Editing a nanobody against ribosomal protein uL6

The target is large ribosomal subunit protein uL6 from Mollicutes: MSRIGKRIIALPEGVSANMNGNTITVTGKLGTLSLDKNPVIKVNILENQITVENTNTEKRNNKKSSSLHGTTNANISNLVTGVSKGYKKEMKIIGVGYKTKLVGNALELSLGFSHPVKFEIPEGIKIEVKKPTEFSVSGIDKVLVGNTAAKIRDFKKPEPYGGKGIRYTDEKVLRKAGKQAQ

The starting nanobody, numbered sequentially along its chain, is: QVQLVETGGGLVQTGGSLRLSCKASGRTFSIKAMGWFRQAPGKERDFVAKIRWLTGFRTYADSVKGRFTISRDNASNMVYLLMNNLKPEDTAVYYCAATDDFLSRFRRESDVDYWGQGTQVTVSS

Backbone model:
């Protein structure tokens, strides 16, 4: 039995869940998500909470089913958070002349290259540009938000000496001492 | 190296229902999303529905929202399109589609990596 798998998943006001076979569907203010569970994991939907049970009875499968127990709980919890609160990554750009703007369905980034980078925004993602150097990536799908933010960061990763590049606002960027003091 | 095979097309009256099926085979572990496009005579392939493989995030074209339901069976690598309340304007060749690009918008032909052969759906008046 996984400690994470035993956690009770609270359903906030306005969030509902249902089961159809092995598919758990969670609906909230911001939208609807679902996932397919392994049959060995039982999901109980009560009025305001979800619990997850490991129904494995074979000792040879104990480690695998315990991992599924924890993973399934975590994944369902992520769906509940996604459809109720959403996920957001705050990002910033450091560098002279570096900037961003929204152009139609794309984020356009000026990063010192010979021409701007144009990033098409995935469906299910909202990008808000607060300042030319500050933007956010949000959506209900945690993995999609994370991967989108990571893809944008990869266009110009923070460099260790001057710190120029694209980073998460709360990111700790290690800077090397010994750069020129002249 | 992904192959997609559609079944379930046919002739149906206005207001009727059909279920399309698509089986994926080959290197299916790379698939990030699957869905359906359709092509009416003389038109481009238009987006119908998409489902993301991991989280089941579903997207529908406005013209089919509320009438069509996309679903999946990961164990069998199957994707389904249940089409209810069919209209003559739904008449088209329906193509199963897939992408290995997690960030694909899945809205244009260029957003898709793998196509099926297509199955004809005809909705009579």

All structures and all gains or losses in binding described here are computed predictions, and none has been checked by experiment.

Q: Arg105, in the binder's CDR3 loop, lies against target Glu120 and hydrogen-bonds to the backbone of Ile121. What does R105N do?

A: Predicted affinity is about the same, and the starting design remains the parent, the best design so far. Asparagine keeps those contacts, adds hydrogen bonds to target Glu120 and the Glu123 backbone, and touches Pro122. These additions may offset the loss of a positive charge beside an acidic patch.

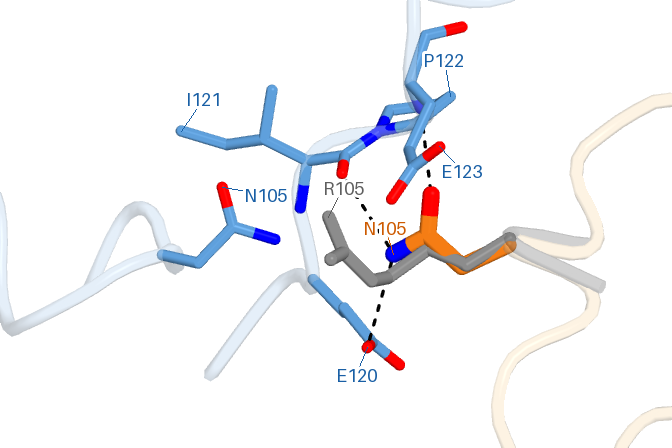
R105N near the target's own Asn105 and its Glu120, Ile121, Pro122 and Glu123, with the old side chain gray, the new one orange and target residues blue. Throughout, dashed lines are the polar contacts of just the one model drawn; the text goes by what most predictions agree on, which may be fewer bonds.

Q: Nearby, binder Arg107 forms a salt bridge with target Glu123. How does R107K fare?

A: It is predicted to weaken binding and is dropped. The complex cannot be modelled reliably, so lysine's contacts are unknown. Since the charge is unchanged, arginine's longer reach or broader hydrogen-bonding group may matter.

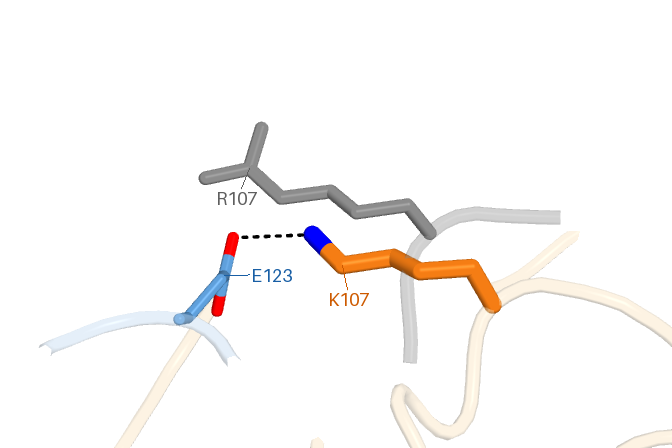
R107K beside target Glu123.

Q: Binder Arg108 makes a salt bridge to target Glu120. What happens with R108K?

A: The modelled interaction is essentially unchanged, and the parent stays. Lysine only grazes Glu120, which suggests that this bridge contributes little.

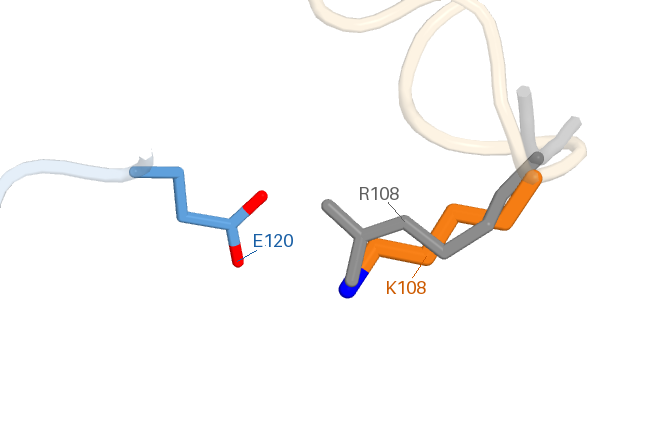
R108K beside target Glu120.

Q: In CDR2, Thr55 shares a backbone hydrogen bond with target Ser34, and both touches and hydrogen-bonds to Asp141. In CDR3, Leu103 rests against target Pro122, Asn147 and Lys151. What comes of T55S with L103F?

A: The pair is predicted to stabilize the complex, and this design becomes the parent. Ser55 keeps the Asp141 contacts without the Ser34 bond, Phe103 adds target Thr148, and binder Arg108 loses its salt bridge. The ring may fill more space between the target's loop and helix, although this step cannot separate the two edits.

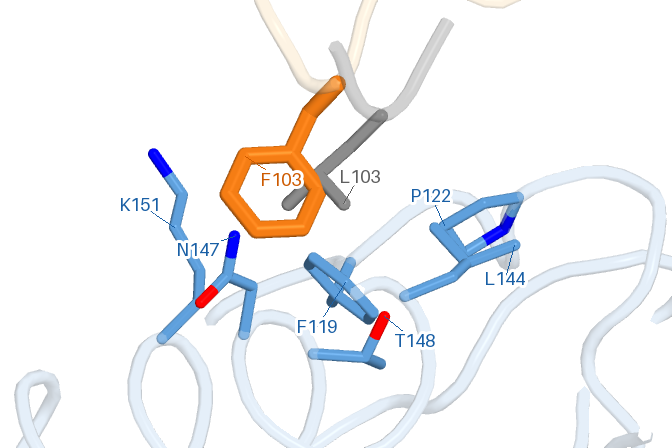
L103F among target Phe119, Pro122, Asn147, Thr148 and Lys151.

Q: Also in CDR2, Ile51 has no lasting contact with the target, while Thr59 leans on target Glu123. How do I51Y and T59H affect the complex?

A: Predicted affinity is lower, so neither is kept. Tyr51 brushes target Ser34, His59 adds a hydrogen bond to Glu123, and binder Arg52 gains a salt bridge to target Asp141. These contacts do not explain the loss.

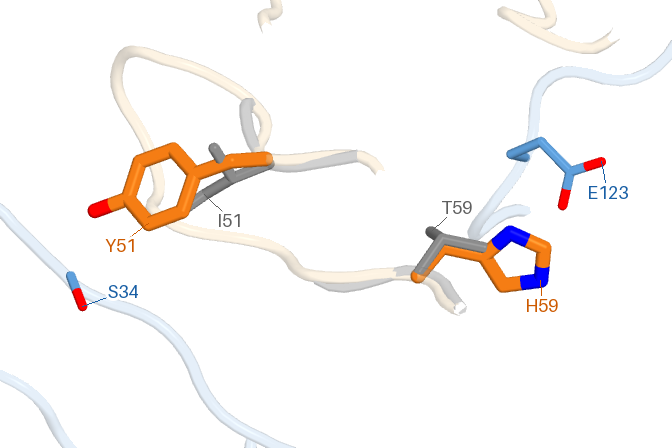
T59H and I51Y near target Ser34 and Glu123, with the old binder laid onto the new pose.

Q: Arg52 of CDR2 sits against Leu144 on the target's helix. What follows from R52L?

A: The modelled interaction gets much stronger, and R52L joins the parent. Leucine itself only skims Leu144, but its neighbors adjust. Binder Phe57 trades target Ile140 for Asp141 and Leu144, and Ser55 reaches target Val143, while binder Gly56 and Asn74 lose contacts with target Ser34 and Asp36. Removing a long, charged side chain probably lets CDR2 settle against this hydrophobic part of the helix.

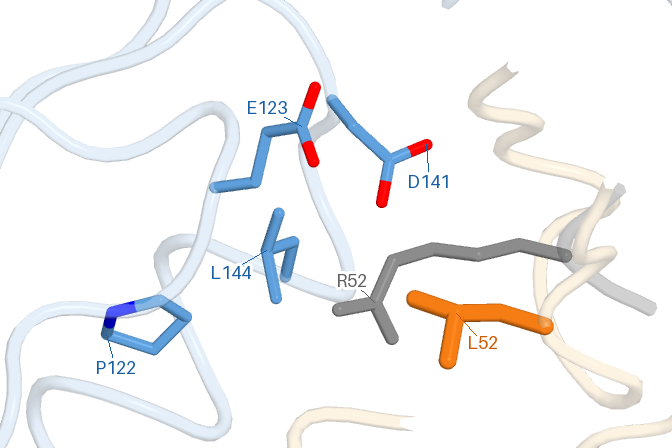
R52L with target Pro122, Glu123, Asp141 and Leu144.

Q: Binder Phe57 now touches target Leu33, Gly124, Asp141 and Leu144. What is the effect of adding a hydroxyl through F57Y?

A: The variant is a poorer predicted binder and is set aside. Tyrosine retains every partner and adds target Ile140, so the contacts offer no explanation. Its hydroxyl may be costly to bury in largely nonpolar surroundings.

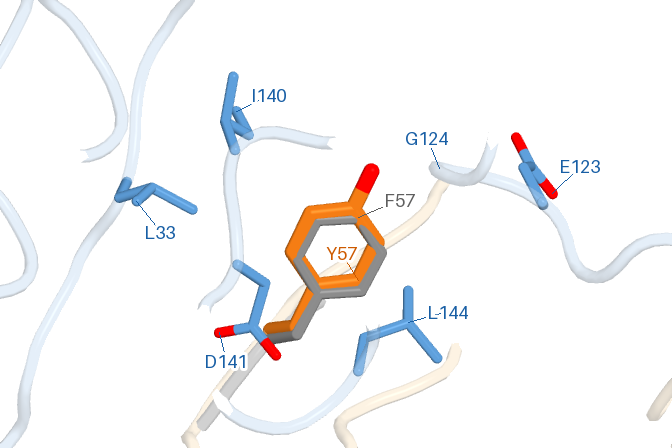
F57Y among target Leu33, Gly124, Ile140, Asp141 and Leu144.

Q: Phe102 of CDR3 contacts target Leu144 and Asn147, while binder Phe57 covers the patch from Leu33 to Leu144. What if F57V and F102L replace both rings?

A: This is predicted to destabilize the complex severely, and the parent stands. No dependable binding arrangement emerges. Lost hydrophobic surface is a possible cause, but neither edit can be singled out.

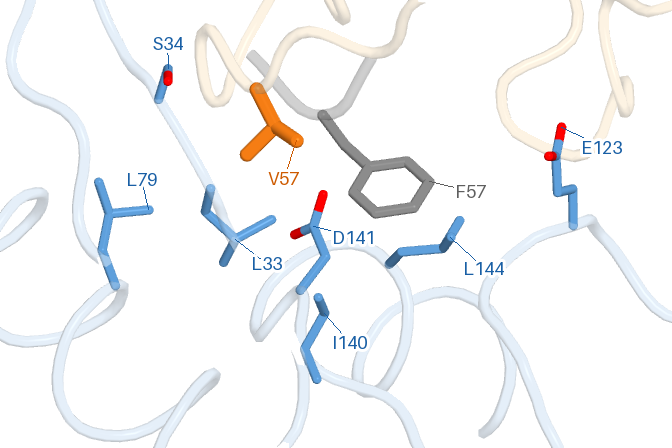
F57V with target Leu33, Ile140, Asp141 and Leu144.

Q: What about F102L alone, changing only the ring that meets target Leu144 and Asn147?

A: Predicted affinity is far lower, so the parent keeps Phe102. Leucine reaches the same partners, yet binder Phe57 loses target Leu144 and binder Thr59 loses target Glu123. In this parent, the ring may help seat CDR2.

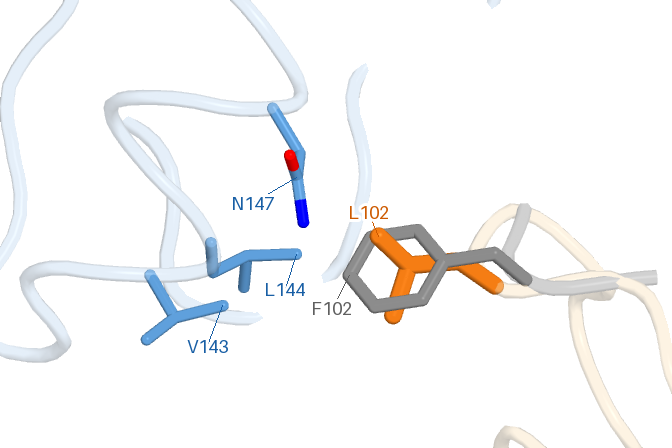
F102L facing target Val143, Leu144 and Asn147.

Q: Binder Ile51 now grazes target Asp36, Ser55 hydrogen-bonds to target Asp141 and touches Val143, and Phe102 meets target Leu144 and Asn147. How do I51Y, S55W and F102Y fare together?

A: They make a much poorer predicted binder and are discarded. The binder's placement is too uncertain to assign contacts. All three edits add bulk, so crowding is plausible, though its source is unclear.

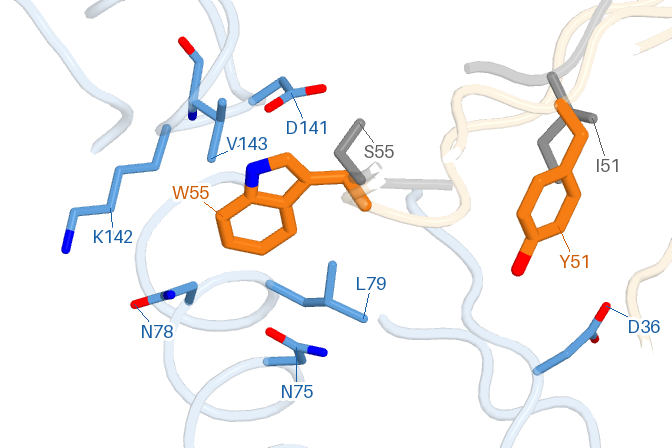
S55W and I51Y near target Asp36, Leu79, Asp141 and Val143.

Q: Binder Phe103 lies among target Phe119, Pro122, Asn147, Thr148 and Lys151. What does restoring the original residue with F103L do?

A: The modelled interaction gets much weaker, and the edit is not kept. Leucine has the same partners, but binder Leu54 and Ser55 leave target Val143, and Phe57 swaps target Leu144 for Ile140. Binder Arg105 regains target Glu120 and Ile121. As at position 102, the ring seems to support this parent's fit against the helix.

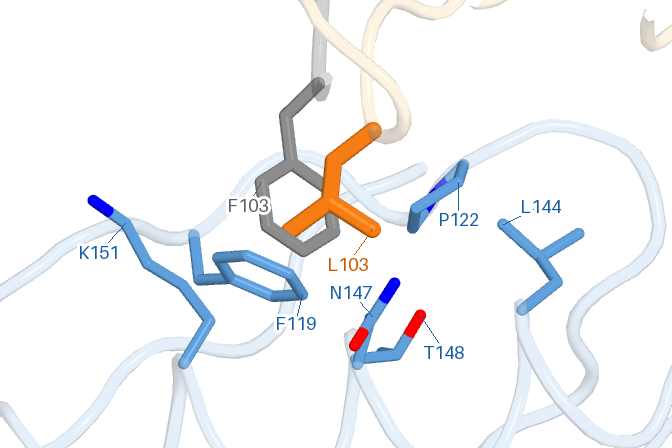
F103L among target Phe119, Pro122, Asn147, Thr148 and Lys151.

Q: And F103V, which puts a short, branched side chain into that site between target Pro122 and the helix?

A: It is predicted to weaken binding greatly, leaving the parent in place. Valine misses target Phe119 and the binder shifts, losing CDR2 contacts with Val143 and Leu144. Gains include a salt bridge from binder Asp101 to target Lys151, but valine is probably too short to preserve the fit.

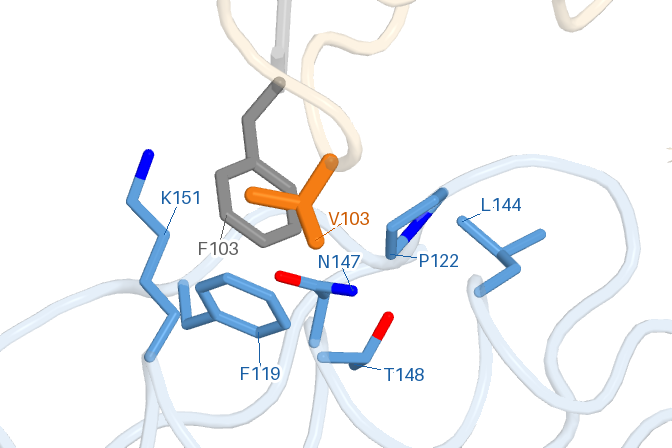
F103V among target Phe119, Pro122, Asn147, Thr148 and Lys151.

Q: Binder Thr59 rests against the target's acidic Glu123. What results from T59R?

A: Predicted affinity falls steeply, and threonine stays. No trustworthy structure shows where arginine goes. Binder Arg107 already pairs with Glu123, so another long, positive side chain might bring crowding or repulsion.

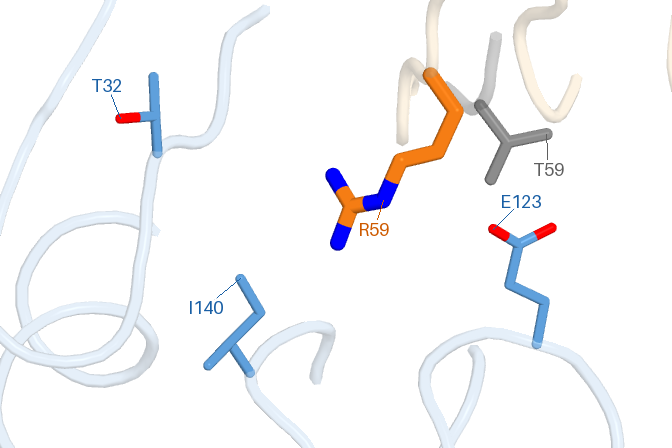
T59R near target Thr32, Glu123 and Ile140.

Q: Binder Phe102 and Phe103 cover the target helix from Leu144 to Lys151, while Glu109, further along CDR3, makes no persistent contact. What happens when F102L, F103L and E109P come together?

A: The combination is predicted to strengthen binding and becomes the parent, although each leucine alone brings a large predicted loss. Leu102 adds target Val143, Leu103 gives up target Phe119, and Pro109 has no steady partner. Binder Ser55 recovers its backbone bond to target Ser34 and Phe57 regains target Ile140, as CDR2 leaves Val143. Proline may constrain CDR3 in a shape that suits the leucines, or the leucines may fit best as a pair. No step tests E109P alone.

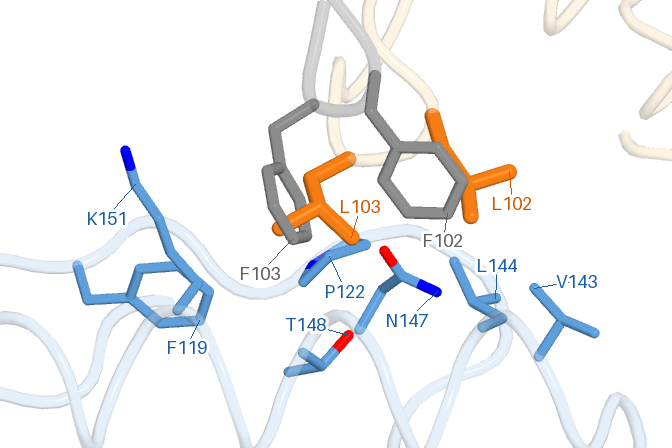
F103L and F102L with target Phe119, Pro122, Val143, Leu144, Asn147, Thr148 and Lys151.

Q: Binder Ser55 hydrogen-bonds to target Ser34 and Asp141, and binder Arg107 bridges to target Glu123. What do S55I and R107T do?

A: They are predicted to destabilize the complex greatly, and both are dropped. Those bonds disappear, leaving Ile55 in glancing contact with target Ser34, Leu35, Leu79, Asp141 and Val143, and Thr107 just reaching Glu123. Binder framework residues Arg72 and Asn74 also lose hydrogen bonds to target Ser34 and Asp36. Lost polar anchoring in either loop could be responsible.

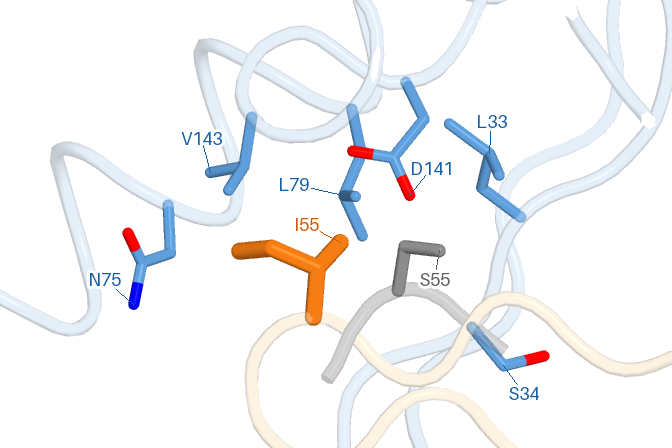
S55I near target Leu33, Ser34, Leu79, Asp141 and Val143.

The best design overall, a far better predicted binder than the start, carries R52L, T55S and E109P: QVQLVETGGGLVQTGGSLRLSCKASGRTFSIKAMGWFRQAPGKERDFVAKILWLSGFRTYADSVKGRFTISRDNASNMVYLLMNNLKPEDTAVYYCAATDDLLSRFRRPSDVDYWGQGTQVTVSS

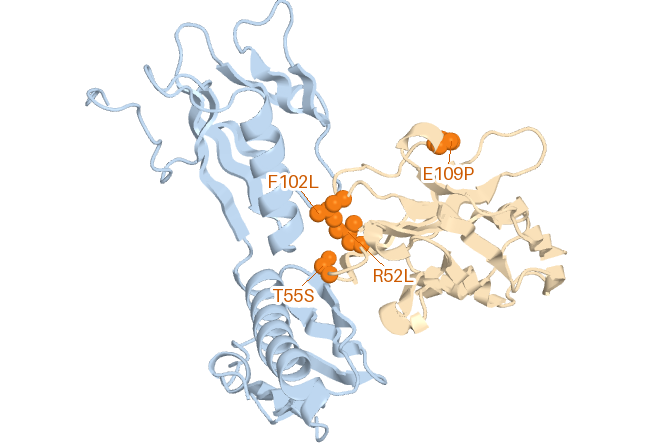
The final complex, with the target pale blue, the binder pale orange and side chains that differ from the start as orange spheres.

The predictions favor a binder that covers the target helix from Val143 to Lys151 with hydrophobic side chains. Leucine in place of arginine at binder position 52 is the clearest single gain. Positions 102 and 103 are best chosen together: two phenylalanines serve, two leucines with Pro109 do better, and mixed pairs fare badly in the Leu52 designs tried. Against target Leu33, Gly124 and Ile140, position 57 favors phenylalanine over tyrosine.

Around this core, the predictions favor a small polar residue at binder position 55 for target Ser34 and Asp141, and Thr59 and Arg107 for target Glu123. Binder positions 105 and 108 tolerate the edits tried. Designs with bulkier residues at 55 or 59, valine at 103, or a replacement for Arg107 all have lower predicted affinity, so those choices are best avoided, although several are tested only alongside other edits.